Designing a nanobody against a DUF1486 family protein

Target, a DUF1486 family protein from Haloquadratum walsbyi: MTLSSRQIEATRAYYQSIDQDNYTKLTSLLTPEFTHQRSDQTLAGREQFVQFMRDERPVTDTTHVVESIYTDNNEVAVRGRLVQDGELLFEFVDIFSFDEDSMSGLQTYTQ

Starting nanobody, numbered sequentially along its chain: QVQLQESGGGLVQAGGSLRLSCAASGRTSSLGIMGWFRQAPGKEREFVAAIVLKIGTTNYADSVKGRFTISRDNAKNTVYLQMNSLKPEDTAVYYCAAKGNYFSWTNFDYWGQGTQVTVSS

Predicted structure:
């Protein structure tokens, strides 16, 4: 299995782990220095990010609907939608950076 | 741009109740979360309560859980803070706040002018 294919599988596992509240799996996908960046917030560090996703998100019980995946040079870009009970909450683009098989960063854009 | 206008503040005896209102105007369709903060003299502004407008999920500071209730009326672009069993420690200026996304309970972009709540013993 190619590195790019493993990175795509890790990307799908990222969304699945969040949607299924599997934070042990989520932790296993990330480097220790993982950083999540949005226009209004940066969460630096794997443990800080996982704690936020487990305990602090305003909206949970959601599904990430992945519409497109694009890859290049240890980056994976995802276009998708966050949905709860059939209702669209927002559309997003996520850009993951990888260190081999592990995610080292995420930049999120929403509309 | 969004404008926030608080009302309902005042003087009340300990054990009493007040209801604060915050009306939003302007580009309100872009708002995701609205909430309330408070600031007592000499202290930092602190989170009180917030609500996700589309789905009604709420968050409360531990110090107000069970006593305060945030609610919304989306038709009026208004949120309310029902404050029961008030204590002198609740004395503060209460600020309405709003933000355009659902990602976190922090980093609010729009703020009202504040309304004074004074709880006498």
């Amino acid at each position: 299995m190619t590195l790019s294919s493993r990175q795509i599988e890790a990307t799908r596992a990222y969304y699945q782990s969040i949607d299924q509240d599997n934070y042990t799996k989520l932790t296993s996908l990330l480097t220790p220095e993982f950083t999540h960046q949005r226009s209004d917030q940066t969460l630096a560090g794997r443990e800080q990010f996982v704690q936020f996703m487990r305990d602090e998100r305003p909206v949970t019980d959601t599904t990430h609907v992945v519409e497109s995946i694009y890859t290049d040079n240890n980056e994976v870009a995802v276009r998708g939608r966050l949905v709860q009970d059939g209702e669209l909450l927002f559309e997003f683009v996520d850009i993951f950076s990888f260190d081999e098989d592990s995610m080292s960063g995420l930049q999120t854009y929403t509309q | 741009q969004v404008q926030l206008q608080e009302s309902g503040g005042g003087l009340v005896q300990a054990g009493g109740s007040l209801r604060l209102s915050c009306a939003a105007s302007g580009r309100t369709s872009s708002l995701g979360i609205m909430g309330w903060f408070r600031q007592a003299p000499g202290k930092e502004r602190e989170f009180v309560a917030a609500i996700v407008l589309k789905i009604g999920t709420t968050n409360y500071a531990d110090s107000v859980k069970g006593r305060f209730t945030i609610s919304r009326d989306n038709a009026k672009n208004t949120v309310y803070l029902q404050m029961n069993s008030l204590k002198p420690e609740d004395t503060a200026v209460y600020y309405c706040a709003a933000k355009g996304n659902y990602f976190s309970w922090t980093n609010f972009d729009y703020w009202g002018q504040g309304t004074q709540v004074t709880v006498s013993s």

All structures and outcomes here are computed predictions, not laboratory measurements.

1. How does binding shift, if at all, with the binder swaps Val52→Trp and Phe103→Gln? In the starting design, the first baseline, Val52 in CDR2 rests against target Val59, while Phe103 in CDR3 touches target His36, Arg38, Gln41, Leu43 and Phe52. Prediction: It shifts sharply downward, and the baseline stays. The variant has no reliable placement on the target. Tryptophan may crowd a small site, and glutamine gives up a broad nonpolar surface, but their effects cannot be separated.

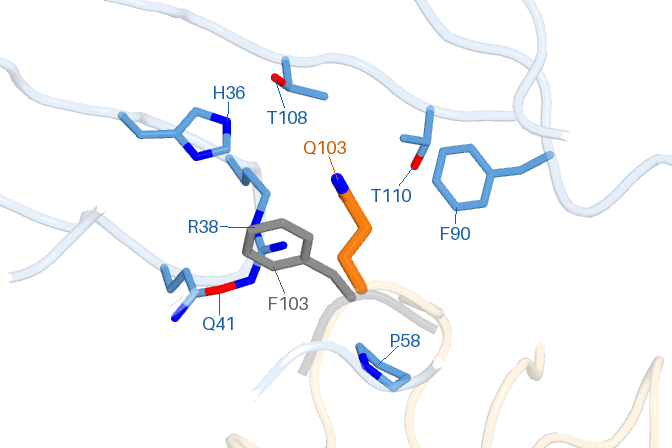
Phe103→Gln is shown with the old side chain in gray, the new in orange, and target residues including His36, Arg38 and Gln41 in blue. Dashes in these pictures mark polar contacts in a single prediction; the text follows the consensus of the predictions, so the two can differ.

2. Do Ser104→Val and Thr106→Leu in CDR3 compromise binding? Ser104 lies against target Phe52, and Thr106 only grazes target Gln41. Prediction: Yes, binding is severely compromised, and neither swap is kept. No convincing bound arrangement emerges. Both swaps replace a hydroxyl-bearing side chain with a larger hydrophobic one, which may fit poorly beside this partly polar surface.

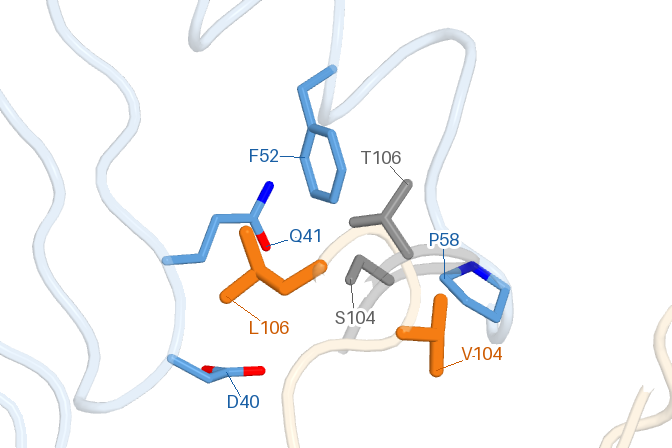
Ser104→Val and Thr106→Leu are overlaid on the baseline pose beside target Asp40, Gln41, Phe52 and Pro58.

3. What do Ile55→Val in CDR2 and Tyr102→Val in CDR3 do to binding? Both original residues touch target Val59, and Tyr102 also reaches target Leu89 and Phe90. Prediction: They enhance binding, and this variant becomes the baseline. Val55 now meets target Gln84, while Val102 keeps target Val59 and Phe90. Binder Phe103 trades target His36, Gln41 and Leu43 for Phe90 and Thr110. Smaller side chains may let CDR3 settle against the target's strands, though neither swap can be credited alone.

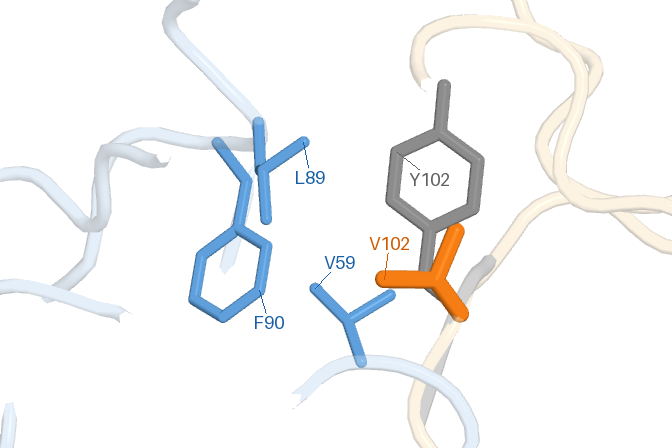
Tyr102→Val is shown with target Val59, Leu89 and Phe90.

4. Does binding shift with Val55→His in CDR2 and Asn101→Lys in CDR3? Val55 touches target Gln84, and Asn101 hydrogen-bonds to target Asp40. Prediction: It shifts far downward, so the baseline stands. The variant cannot be placed with confidence. Lysine might seem a natural partner for aspartate, but it may be too long to replace asparagine here; the bulkier histidine could equally be responsible.

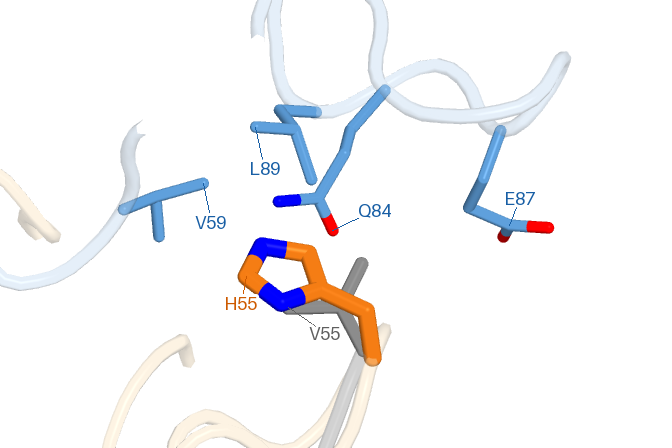
Val55→His is overlaid on the baseline pose near target Val59, Gln84, Glu87 and Leu89.

5. Is binding compromised by Trp105→Arg? This CDR3 tryptophan lies against Pro58 in a target loop. Prediction: Yes, severely, and the swap is dropped. No dependable complex is found. Aromatic rings stack well on proline, and a flexible, charged arginine probably cannot replace the broad face of tryptophan.

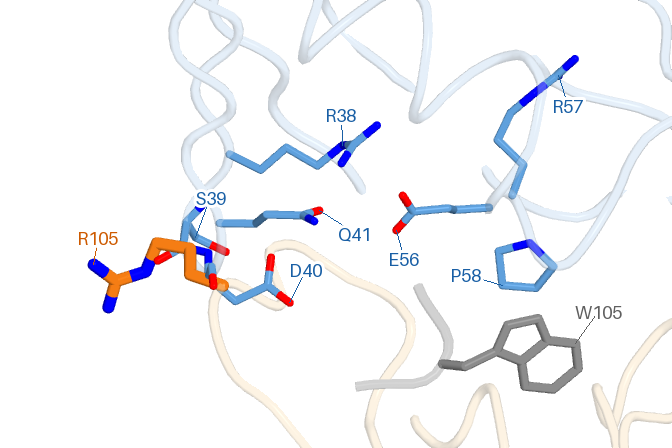
Trp105→Arg is overlaid on the baseline pose among target residues including Arg38, Asp40, Glu56 and Pro58.

6. What effect do Thr58→Ala in CDR2 and Trp105→Phe in CDR3 have on binding? Binder Thr58 has no stable partner on the target, while Trp105 covers target Pro58. Prediction: They greatly impair binding, and the baseline stays. Ala58 likewise makes no lasting contact, and Phe105 still meets the proline, but binder Val102 loses target Val59. A smaller ring may support CDR3 less well, although an indirect effect of the alanine is also possible.

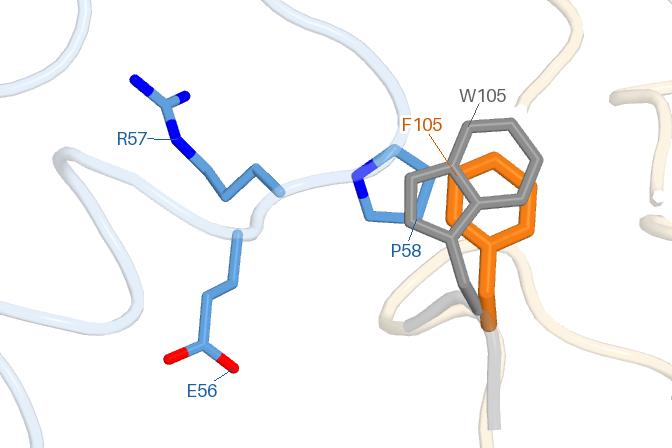
Trp105→Phe is shown with target Glu56, Arg57 and Pro58.

7. Which way, if either, does binding shift with Lys54→Tyr? This CDR2 lysine hydrogen-bonds to the backbone of target Leu88 and leans on target Leu89. Prediction: It shifts steeply downward, so lysine remains. Tyr54 preserves the Leu89 contact but loses the hydrogen bond. That suggests the polar link to the target strand matters, and that packing alone does not replace it.

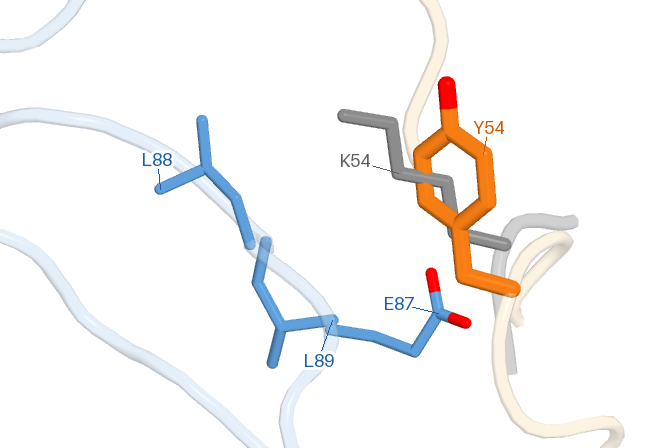
Lys54→Tyr is shown with target Glu87, Leu88 and Leu89.

8. Do Val102→Ile and Phe103→Leu in CDR3 compromise binding? Val102 contacts target Val59 and Phe90, and Phe103 contacts target Arg38, Phe90 and Thr110. Prediction: They don't; they strengthen it, and both enter the baseline. Ile102 sits against target Leu89 and Phe90. Leu103 keeps the phenylalanine's partners and adds a hydrogen bond from its own backbone to target Arg38. Binder Lys54 also gains contact with target Glu87, and binder Ser104 hydrogen-bonds to target Gln41. Together, the swaps may seat the loop more snugly while keeping it hydrophobic.

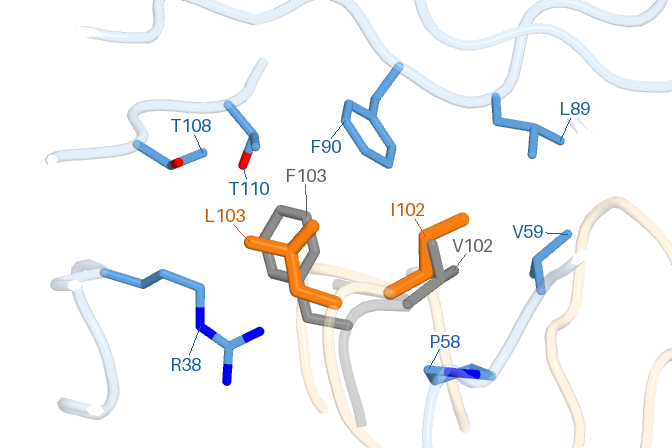
Val102→Ile and Phe103→Leu are shown with target residues including Arg38, Val59, Leu89, Phe90 and Thr110.

9. What does Ser104→His do to binding? This CDR3 serine hydrogen-bonds to target Gln41 and touches target Phe52. Prediction: It impairs binding, and serine stays. His104 contacts both residues and hydrogen-bonds to target Asp40. However, the salt bridge from binder Lys99 to Asp40 disappears, as does the bond from binder Leu103's backbone to target Arg38. The larger ring seems to make its contacts at its neighbors' expense.

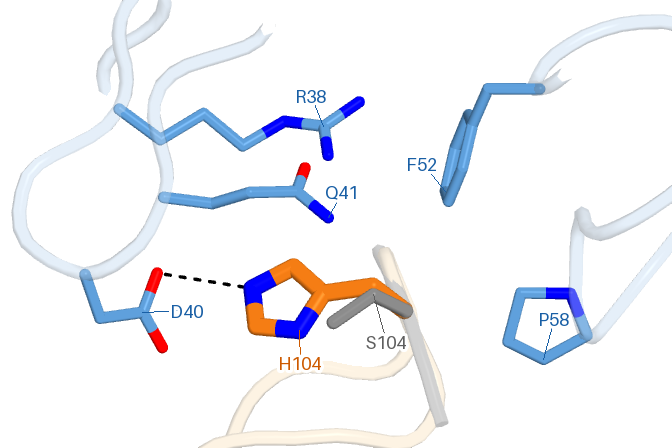
Ser104→His is shown with target Arg38, Asp40, Gln41, Phe52 and Pro58.

10. How does binding shift, if at all, with Thr57→Glu in CDR2 and Trp105→Tyr in CDR3? Thr57 just brushes target Pro58, on which Trp105 rests. Prediction: It shifts downward, and neither swap is kept. Glu57 only skims target Pro58 and Gln84, while Tyr105 stays on the proline. Binder Leu103 and Ser104 lose their hydrogen bonds to target Arg38 and Gln41. The smaller ring may unsettle CDR3, or glutamate may add a charge with no partner.

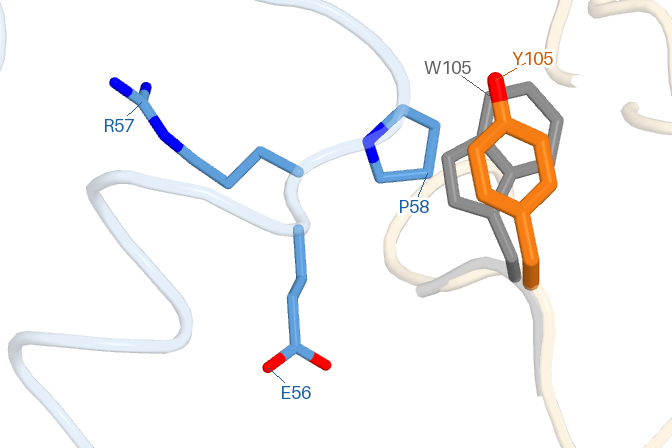
Trp105→Tyr is shown with target Glu56, Arg57 and Pro58.

11. Does Lys99→Thr compromise binding? This CDR3 lysine forms a salt bridge with target Asp40. Prediction: Yes, binding is compromised, and the baseline holds. Thr99 has no consistent contact with the target, and binder Ser104 loses its hydrogen bond to target Gln41. A short, neutral side chain probably lacks both the reach and the charge to engage the aspartate.

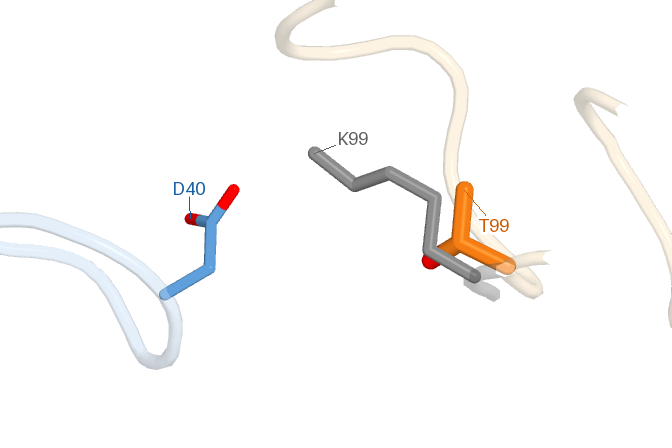
Lys99→Thr is shown with target Asp40.

12. What happens to binding with Ile33→Tyr? This CDR1 isoleucine nestles against target Pro58. Prediction: Binding is greatly impaired, so isoleucine remains. The variant's position on the target is too uncertain to read contacts from. With binder Trp105 already on the same proline, there may be no room for another large ring.

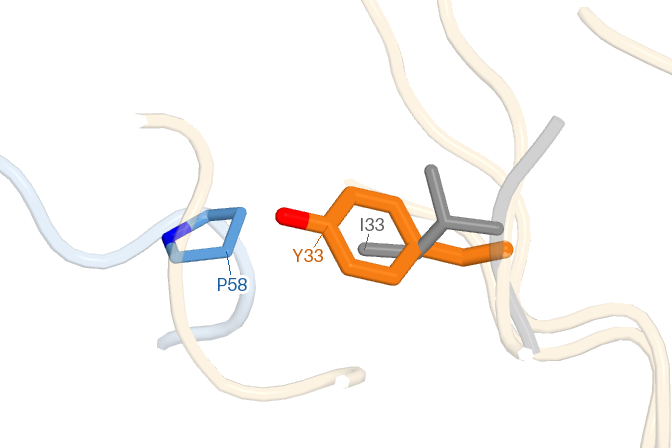
Ile33→Tyr is shown with target Pro58.

13. Does binding shift with Thr106→Ser and Asn107→Ser in CDR3? Thr106 lightly touches target Asp40 and Gln41, and Asn107 lies against Asp40. Prediction: It doesn't shift appreciably, and the baseline is retained. Ser106 grazes Asp40, while Ser107 keeps its contact with that residue and hydrogen-bonds to its backbone. Binder Ser104 switches its hydrogen bond from target Gln41 to Arg38. Small polar residues appear to offer roughly equivalent arrangements here.

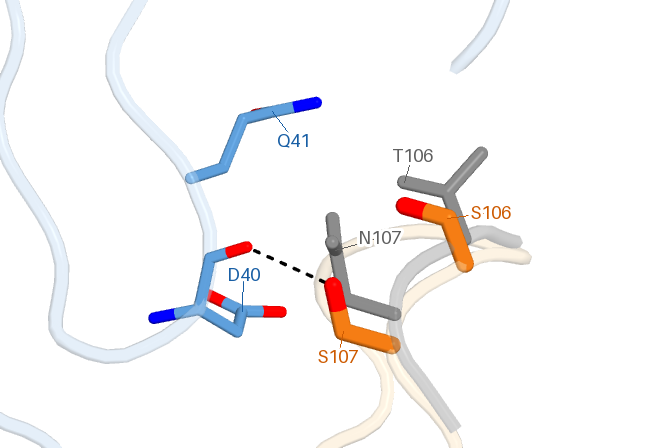
Thr106→Ser and Asn107→Ser are shown with target Asp40 and Gln41.

14. Is binding compromised by Lys54→His and Thr57→Trp in CDR2? Lys54 touches target Glu87 and hydrogen-bonds to the backbone of target Leu88; Thr57 scarcely reaches target Pro58. Prediction: Yes, badly, and both swaps are dropped. Trp57 spreads over target Val59, Thr60 and Gln84, while His54 keeps Glu87 but loses the backbone bond. Binder Ser104 loses its bond to target Gln41, and binder Asn107 its contact with target Asp40. As with Lys54→Tyr, the missing backbone bond is a plausible cause, though tryptophan's bulk may contribute.

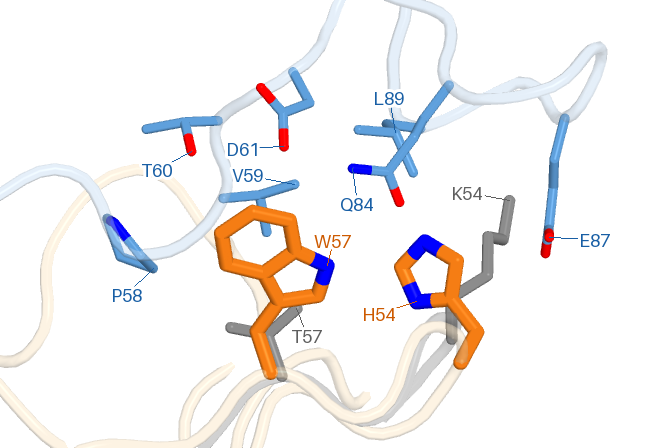
Lys54→His and Thr57→Trp are shown with target residues including Val59, Thr60, Gln84 and Glu87.

15. What does Val52→Tyr do to binding? This CDR2 valine sits against target Val59. Prediction: It severely impairs binding, and valine stays. No trustworthy placement is found. This single swap echoes the earlier variant carrying Val52→Trp, suggesting that the space is too tight for a large aromatic side chain.

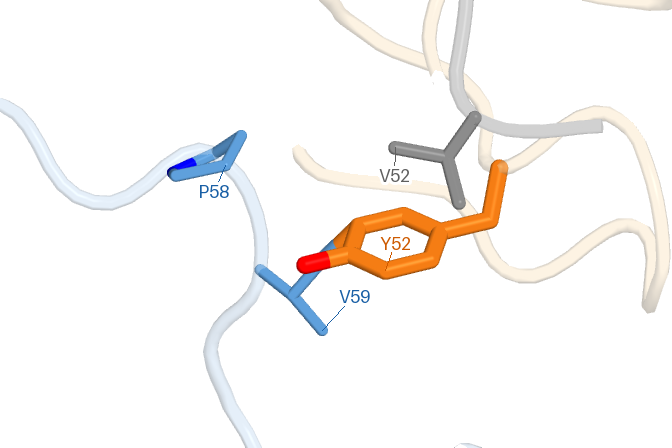
Val52→Tyr is shown with target Pro58 and Val59.

16. Which way, if either, does binding shift with Leu103→Ile and Asn107→Leu in CDR3? Leu103 touches target Arg38, Phe90 and Thr110, with its backbone bonded to Arg38, and Asn107 touches target Asp40. Prediction: It shifts far downward, and the baseline stands. Ile103 keeps the packing but loses the hydrogen bond, and Leu107 merely brushes target Gln41 and Phe52. Binder Lys54 loses target Glu87, and binder Ser104 its bond to Gln41. Isoleucine's branching near the backbone may distort the loop, or leucine may be a poor neighbor for the charged Asp40.

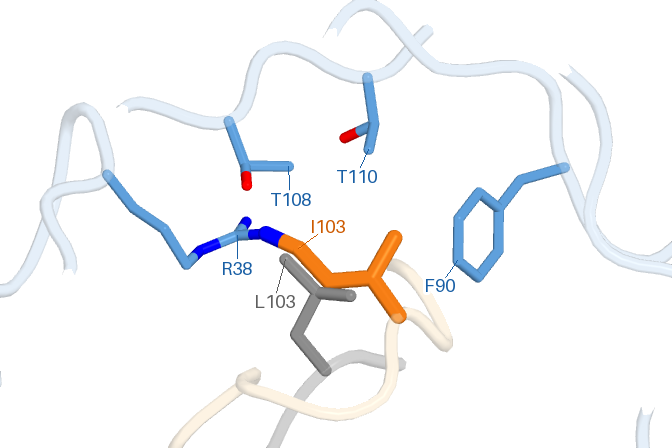
Leu103→Ile is shown with target Arg38, Phe90, Thr108 and Thr110.

17. Does Thr57→Asn compromise binding? This CDR2 threonine makes only glancing contact with target Pro58. Prediction: It doesn't; it strengthens it, and the variant becomes the baseline. Asn57 hydrogen-bonds to the backbone of that proline. Its amide reaches farther than threonine's hydroxyl, which probably turns a marginal contact into a useful one with little added bulk.

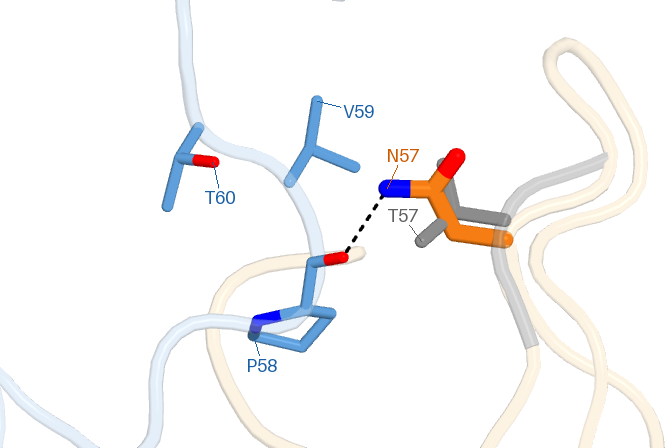
Thr57→Asn is shown with target Pro58, Val59 and Thr60.

The best design overall carries Ile55→Val, Thr57→Asn, Tyr102→Ile (by way of valine) and Phe103→Leu. It is predicted to bind far better than the starting nanobody, and its interface is modelled with confidence.

Final sequence: QVQLQESGGGLVQAGGSLRLSCAASGRTSSLGIMGWFRQAPGKEREFVAAIVLKVGNTNYADSVKGRFTISRDNAKNTVYLQMNSLKPEDTAVYYCAAKGNILSWTNFDYWGQGTQVTVSS

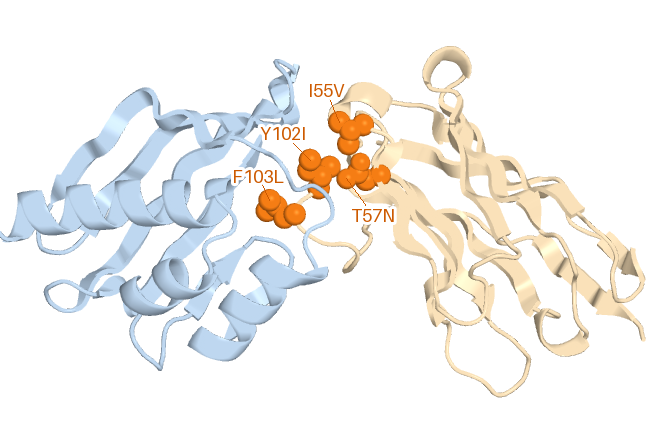
The final complex is shown with the target in pale blue, the binder in pale orange, and side chains that differ from the start as orange spheres.

Against this target, the predictions favor compact hydrophobic side chains supported by well-placed polar links. At the target's Pro58 and Val59, they favor aliphatic residues at binder positions 33 and 52, tryptophan at 105, and asparagine at 57 to reach the backbone. Binder Ile102 and Leu103, favored as a pair, cover the target's strands around Leu89, Phe90, Thr110 and Arg38. The separate contribution of binder Val55 is unknown.

The favored polar links run from binder Lys54 to the backbone of target Leu88, and from binder Lys99, Asn101 and, in the final design, Ser104 to target Asp40. Binder position 104 appears best kept small, while 106 and 107 tolerate serine. The predictions argue against large aromatics at binder positions 33 and 52 and against replacing Lys54, Lys99 or Trp105. They also disfavor added bulk that gains contacts while displacing existing hydrogen bonds or the salt bridge.